Researcher: A tryptophan flanked by acidic and hydrophobic residues marks this site on the ribosomal silencing factor RsfS from Verrucomicrobiota. The binder is a nanobody, numbered sequentially rather than by an antibody scheme.

Target: MANKPTRSHDPETLRVLSAIRAALEDKKAEDIVMLDVGEKSSITNYLVLATGTSEPHLRALRIEVDRVLDETGTEILGRDAEPGSGWVVVDAFDIMVHVFLPEMRAHYQIERLWGDAAALSAEEVGASLR

Starting nanobody: QVQLVESGGGLVQAGGSLRLSCAASGRTSGILSMGWFRQAPGKEREFVAAITRSGGKTYYADSVKGRFTISRDNAKNTVYLQMNSLKPEDTAVYYCAAFPALSGRRYTPENVAYWGQGTQVTVSS

In silico complex, binder last:
């Protein structure tokens, strides 16, 4: 891919992304990926993708994401978190968080929609965190 | 790339019912909700209804609330709009819409990722 987003990351949004990643890691989410989709999406700037191992695990991860968003003053615009669906989404305007069961993530391969989006490392998002 | 195909439109007398269908195909993983807009002659497209991917939450314009019901069948990747108690003012081309968003505040034409080609609904008095 030749094109990368050139847009500056908003420091407050990066702080929220770092907090979401940390909460997901603390609750043992797997395969956490953060993508800058701002150049490709008219509706959001960042995607956070993660895998949970069971429906109760997805619920726990969603609750933790909700807590982080609340603590950082980030408005949640909508959720799709129906029990049994295997795929939870939290829409926080600038950030969308997707948490899947492994089979749902493998089936939909949402990362492929954004194959040329810049992946964000934990270091890029949270370089000053200690 | 997603294709949306509407069906079920037609002519119906006031007070009658119709059921619209919208089948989605292609790479639909980026679609978080689907819904319907309508456009009457000489008017702008207006939001009618939307439903989240899982089917757990629905949204309706005030003008149709109580008369229209949106639903979905995820096995068929299809969304339905059951329209009851139809009125002449419901006459319009109905467009299926796919959104990469979950908020009713963002169910606007500008935020639609994919449109269907539309199906005509005509309600005679």
């Amino acid at each position: 891919m030749a094109n990368k987003p050139t847009r500056s990351h908003d420091p407050e949004t990066l702080r929220v992304l770092s907090a979401i990643r940390a909460a997901l890691e603390d609750k043992k989410a797997e395969d956490i990926v953060m993508l800058d989709v701002g150049e490709k999406s008219s509706i959001t700037n960042y995607l956070v993708l993660a895998t949970g191992t069971s429906e109760p695990h997805l619920r726990a991860l969603r609750i933790e994401v909700d807590r982080v968003l609340d603590e950082t003053g980030t408005e949640i615009l909508g959720r799709d978190a129906e029990p049994g669906s295997g795929w939870v989404v939290v829409d926080a305007f600038d950030i969308m968080v997707h948490v899947f069961l492994p089979e749902m993530r493998a089936h939909y391969q949402i990362e492929r929609l954004w194959g040329d989006a810049a992946a964000l490392s934990a270091e890029e998002v949270g370089a000053s965190l200690r | 790339q997603v294709q949306l195909v509407e069906s079920g439109g037609g002519l119906v007398q006031a007070g009658g019912s119709l059921r619209l269908s919208c089948a989605a195909s292609g790479r639909t993983s980026g679609i978080l909700s689907m819904g319907w807009f309508r456009q009457a002659p000489g008017k702008e497209r207006e939001f009618v209804a939307a439903i989240t991917r899982s089917g757990g939450k629905t949204y309706y314009a005030d003008s149709v609330k109580g008369r229209f019901t949106i639903s979905r069948d995820n096995a068929k990747n299809t969304v339905y709009l059951q329209m009851n108690s139809l009125k002449p003012e419901d006459t319009a081309v109905y467009y299926c819409a796919a959104f990469p968003a979950l908020s009713g505040r963002r169910y606007t034409p500008e935020n639609v990722a994919y449109w269907g080609q539309g199906t005509q609904v005509t309600v005679s008095s």

Modeller: All structures and binding effects here are computed, and would need experiments to confirm them.

Researcher: In the binder, CDR1's Ser29 rests against target Tyr108. CDR3's Arg106 salt-bridges target Asp91, hydrogen-bonds to Ile43's backbone and contacts Leu77 and Phe93. Is binding lower or higher after Ser29→Tyr + Arg106→Tyr?

Modeller: Much lower, by prediction, with no reliable placement on the target. Tyrosine cannot keep the salt bridge, though either mutation could be responsible.

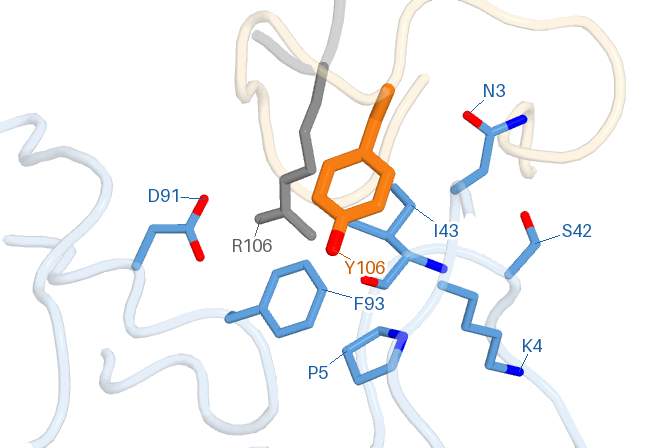
Arg106→Tyr, with the old side chain gray, the new one orange, and target residues including Ile43, Asp91 and Phe93 blue. In every panel, a dashed line is a polar contact in that particular model; a bond that most other predictions lack is treated as absent in the text.

Researcher: CDR2's Thr52 grazes target Asp80, while CDR3's Leu102 lies across target strand residues Gly78, Arg79, Asp80, Val89 and Asp91. How do you rate Thr52→Ser + Leu102→Tyr?

Modeller: A far worse predicted binder. Its docking is uncertain; tyrosine may be too bulky against those strands.

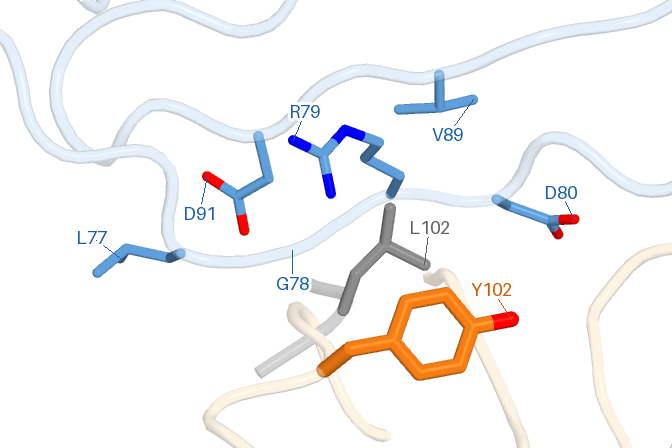
Leu102→Tyr beside target Gly78, Val89 and Asp91.

Researcher: Binder Gly30 brushes target helix residue Leu113, and binder Asn111 meets target loop residue Ile43. Is Gly30→Ser + Asn111→Gly beneficial, detrimental or neutral?

Modeller: Strongly detrimental in the model, with no dependable complex. Removing the side chain that meets Ile43 could contribute, as could restricting CDR1's backbone.

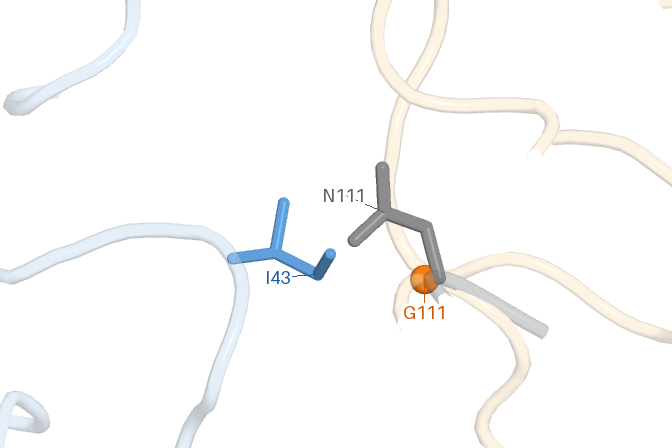
Asn111→Gly beside target Ile43.

Researcher: Does Gly30→Ser + Arg106→Lys, changing the binder beside target Leu113 and Asp91, make it better or worse?

Modeller: Much worse, as computed, and its position is unresolved. Lysine keeps the charge but lacks arginine's broad hydrogen-bonding group, which may matter. However, Gly30→Ser also accompanies the previous loss.

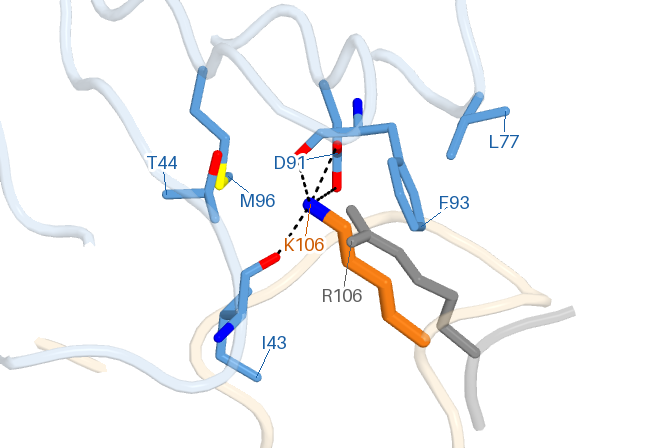
Arg106→Lys among target Ile43, Leu77, Asp91 and Phe93.

Researcher: Binder Ser103 and Arg106 both touch target Leu77. Does Ser103→Leu + Arg106→Ile hold on more tightly?

Modeller: Seemingly not; its predicted grip loosens sharply. No clear binding mode emerges, and extra hydrophobic bulk presumably cannot replace the salt bridge.

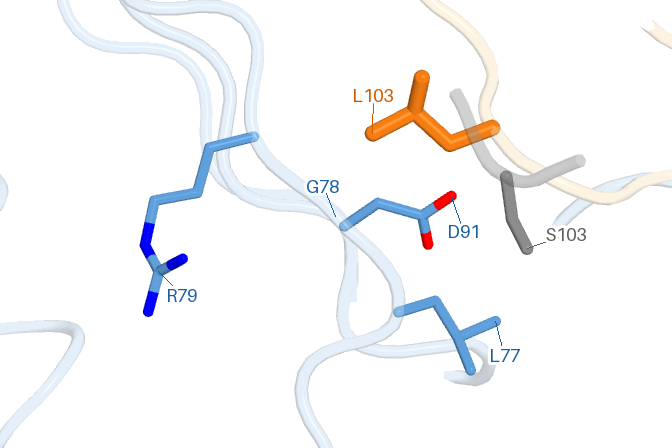
Ser103→Leu near target Leu77, Gly78 and Asp91.

Researcher: Binder Ser29 still meets target Tyr108, and binder Leu102 covers the strands. Does binding fall or rise with Ser29→Arg + Leu102→Ile?

Modeller: It is predicted to rise, so this becomes the parent, the design carried forward. Arg29 hydrogen-bonds to the backbones of target Tyr108 and Gln109 and reaches Leu113, despite the like charge of target Arg112 nearby. Ile102 keeps leucine's neighbours but loses a backbone hydrogen bond to target Asp91, which now bonds to binder Ser103. The added bonds may help, but neither mutation is isolated.

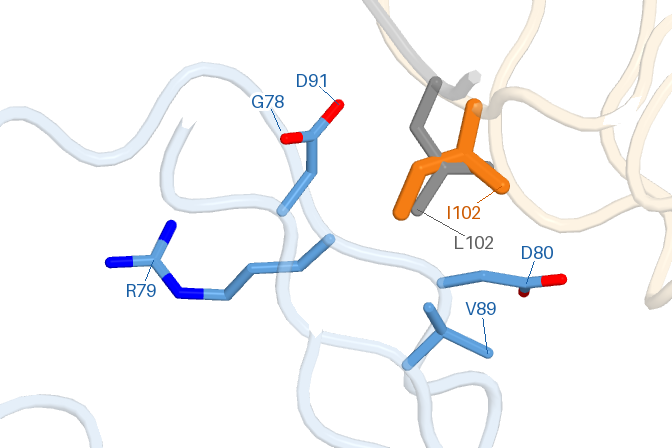
Leu102→Ile against target Gly78, Arg79, Asp80, Val89 and Asp91.

Researcher: In this parent, CDR2's Arg53 leans on target Trp87, and Ile102 on the strands. Is Arg53→Ile + Ile102→Val better, worse or equivalent?

Modeller: Far worse, by prediction. Ile53 only skims Trp87, and Val102 loses packing against target Gly78 and Asp91. The shorter side chains probably cover the site less well, despite new hydrogen bonds from binder Thr52 and Ser54.

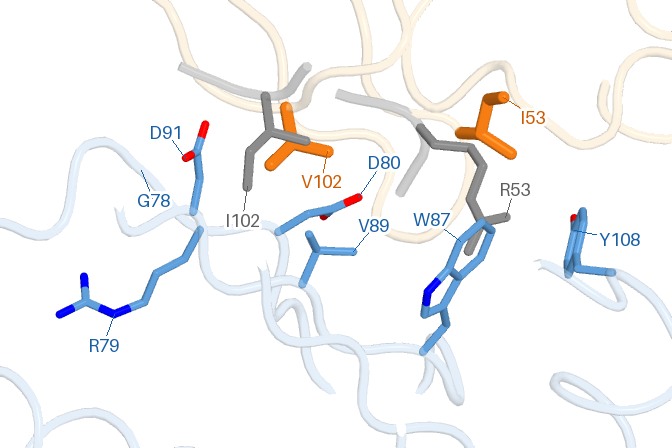
Arg53→Ile + Ile102→Val with target Asp80, Trp87 and Val89.

Researcher: The parent's Thr52 and Ile102 both contact target Asp80. Which label fits Thr52→His + Ile102→Trp?

Modeller: Heavily detrimental, as modelled. There is no trustworthy placement, perhaps because the two rings crowd the strands.

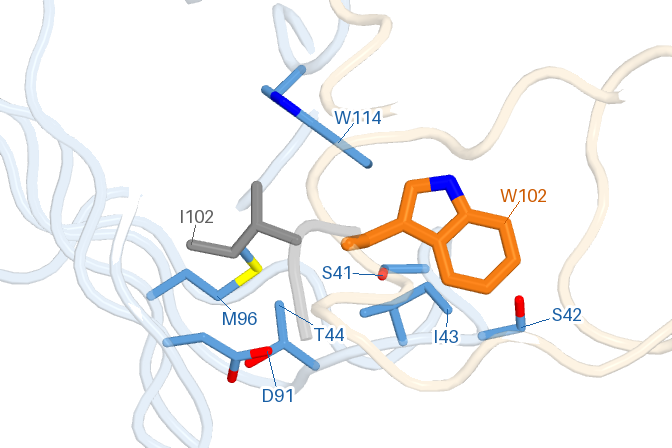
Ile102→Trp overlaid on the parent's pose, near target Ile43, Asp91 and Met96.

Researcher: Binder Leu32 touches target His98 and shares target Trp87 with binder Arg53. Does Leu32→Val + Arg53→Lys make a better or worse binder?

Modeller: A much worse one, the prediction says, with uncertain docking. Both changes are conservative, so exact reach and shape may matter around Trp87.

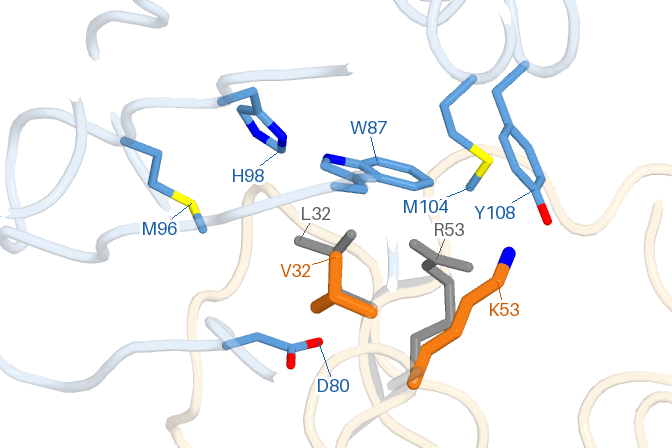
Leu32→Val + Arg53→Lys overlaid on the parent's pose, near target Trp87 and His98.

Researcher: The parent's Thr52 and Asn111 meet target Asp80 and Ile43, respectively. Does Thr52→Asn + Asn111→Leu grip more tightly?

Modeller: Apparently not; the computed grip weakens greatly. Without a credible complex, the contacts cannot explain why.

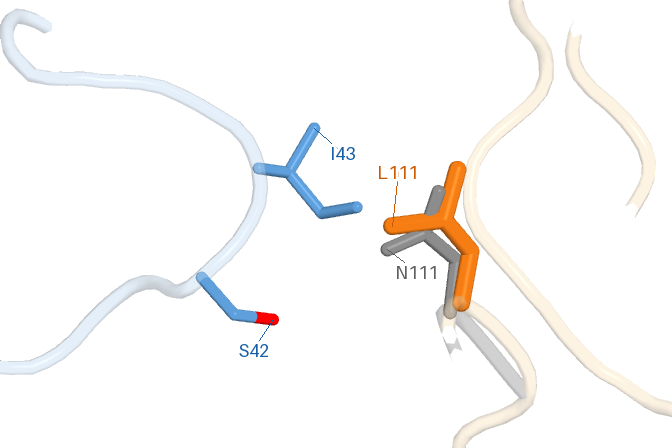
Asn111→Leu overlaid on the parent's pose, beside target Ser42 and Ile43.

Researcher: With binder Ile102 on the strands and Asn111 against target Ile43, is binding lower or higher after Ile102→Leu + Asn111→Asp?

Modeller: Far lower in the prediction, with no settled orientation. Leucine fits in the starting design, which casts suspicion on the new negative charge without proving it responsible.

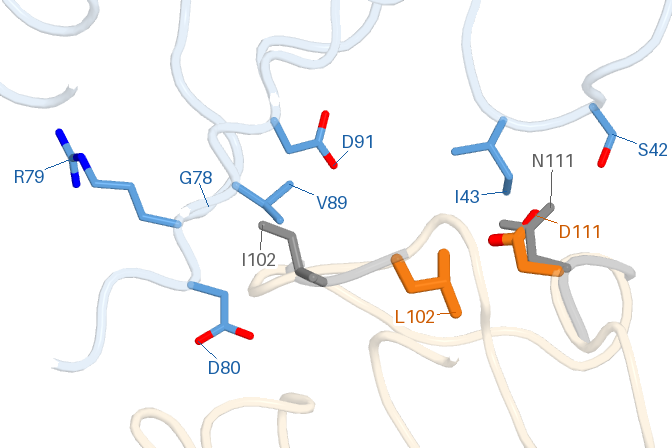
Ile102→Leu + Asn111→Asp overlaid on the parent's pose, with target Ile43, Val89 and Asp91.

Researcher: Binder Gly30 skims target Leu113, while binder Ser103 touches target Leu77 and bonds to Asp91. How does Gly30→Arg + Ser103→Ile compare?

Modeller: It is expected to bind much worse, and cannot be placed reliably. Either position may lack room, and isoleucine has no hydroxyl to offer Asp91.

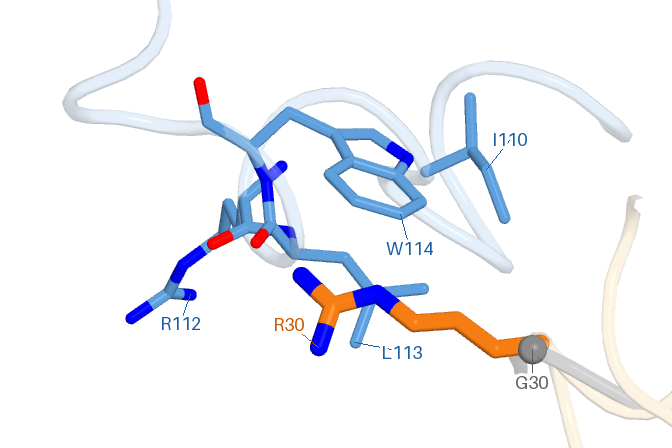
Gly30→Arg overlaid on the parent's pose, near target Arg112 and Leu113.

Researcher: Binder Pro100 rests on target Ile43, and binder Ser103 still meets target Leu77 and Asp91. Is Pro100→Leu + Ser103→Gly beneficial, detrimental or neutral?

Modeller: Beneficial, as predicted, and both mutations join the parent. Leu100 only brushes target Ile43 and Met96, and Gly103 target Leu77 and Gly78. However, binder Ile102 trades packing on target Asp91 for a backbone hydrogen bond, while binder Leu32 and Arg106 regain target Val89 and Leu77, respectively. The benefit may come indirectly, from how CDR3 settles.

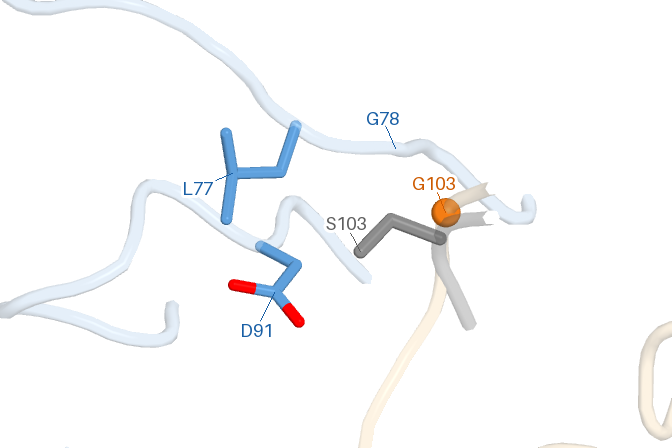
Ser103→Gly beside target Leu77, Gly78 and Asp91.

Researcher: Binder Arg53 lies against target Trp87, and binder Gly56 just reaches target Glu82. Would Arg53→Ser + Gly56→Gln improve or worsen the binder?

Modeller: Worsen it greatly, in the model, leaving its position unclear. Serine is probably too short to cover the tryptophan, though glutamine could also disturb CDR2.

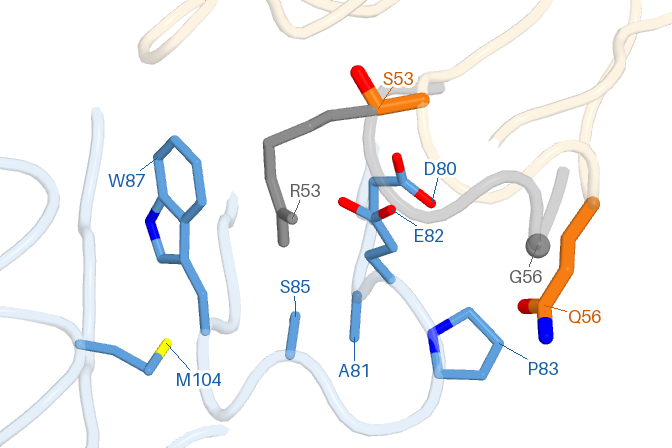
Arg53→Ser + Gly56→Gln near target Asp80, Glu82 and Trp87.

Researcher: Binder Arg29 bonds to target Tyr108's backbone and contacts Leu113, while binder Gly104 grazes target Leu77. Does Arg29→Ser + Gly104→Pro hold on more tightly?

Modeller: Seemingly yes, by prediction, and it becomes the parent. Ser29 keeps only the Tyr108 packing, and Pro104 still just grazes Leu77, so these contacts don't explain the gain. Proline may stiffen CDR3 in a suitable shape, but its effect is not isolated.

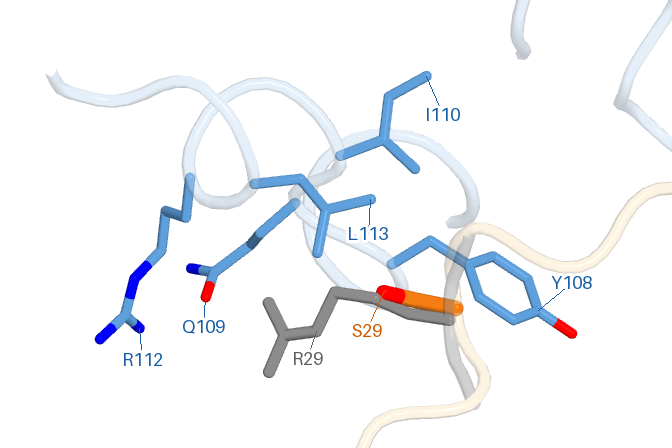
Arg29→Ser beside target Tyr108, Arg112 and Leu113.

Researcher: Binder Ser29 touches target Tyr108, and binder Ser54 bonds to target Asp80 through both backbone and side chain. Is binding lower or higher after Ser29→Phe + Ser54→Gly?

Modeller: Much lower, as computed, with no convincing complex. Glycine removes a hydroxyl suited to aspartate, and phenylalanine may crowd the helix.

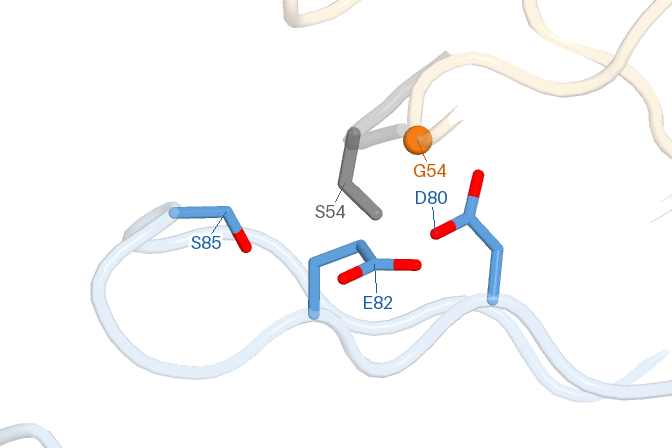
Ser54→Gly near target Asp80, Glu82 and Ser85.

Researcher: Binder Arg53 now hydrogen-bonds to target Asp80 and Trp87, while binder Ala101 lightly touches target Ile43, Asp91 and Met96. Is Arg53→Leu + Ala101→Pro better, worse or equivalent?

Modeller: A far worse predicted binder, with unresolved docking. Leucine cannot copy arginine's bond to the Trp87 backbone, and proline might distort CDR3.

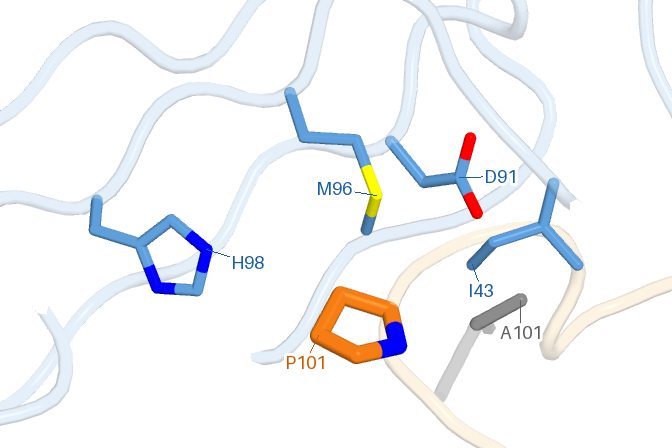
Ala101→Pro overlaid on the parent's pose, near target Ile43, Asp91 and Met96.

Researcher: Binder Ser29 sits against target Tyr108, and binder Arg105 salt-bridges target Glu75. What label does Ser29→Tyr + Arg105→Phe get?

Modeller: Strongly detrimental in the prediction, without a secure placement. The lost charge pair is a plausible cause, although every variant with an aromatic residue at binder position 29 fares badly.

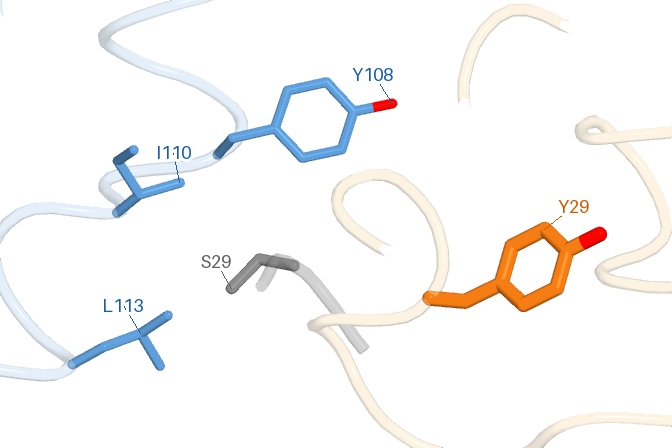
Ser29→Tyr overlaid on the parent's pose, beside target Tyr108, Ile110 and Leu113.

Researcher: Which design comes out best overall?

Modeller: The one carrying Pro100→Leu + Leu102→Ile + Ser103→Gly + Gly104→Pro, with position 29 back to serine. It is predicted to bind far better than the start, through a confidently modelled interface.

Final nanobody: QVQLVESGGGLVQAGGSLRLSCAASGRTSGILSMGWFRQAPGKEREFVAAITRSGGKTYYADSVKGRFTISRDNAKNTVYLQMNSLKPEDTAVYYCAAFLAIGPRRYTPENVAYWGQGTQVTVSS

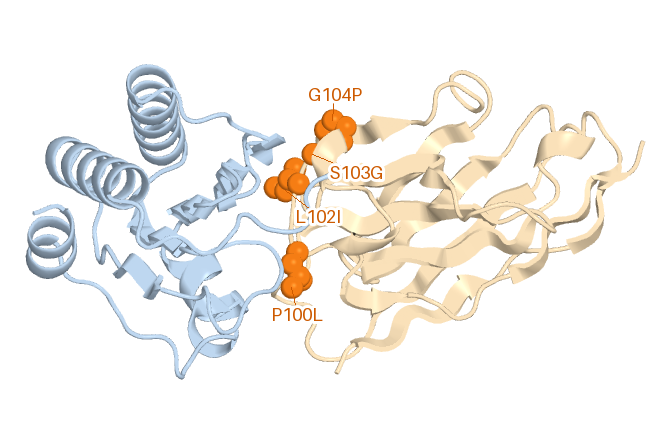
The final complex, with the target pale blue, the binder pale orange and side chains that differ from the start as orange spheres.

Researcher: What does this target want from a binder?

Modeller: The predictions favor a medium-sized aliphatic side chain on the strands, surrounded by polar partners for the target's acids. Binder Ile102 covers target Gly78 to Asp80 and Val89. Binder Arg106 and Arg105 pair with target Asp91 and Glu75, and binder Ser54 offers target Asp80 a hydroxyl. Binder Arg53 and Leu32 supply the reach to cover target Trp87, while a small serine at 29 suffices against target Tyr108.

All the retained changes lie in CDR3, where Leu100, Gly103 and Pro104 may serve mainly to shape the loop. The predictions disfavor variants that replace Arg53, Arg105, Arg106 or Asn111, enlarge Gly30, or put aromatic rings at 29 or 102. Because the mutations come in pairs, each of these single-position preferences remains an inference.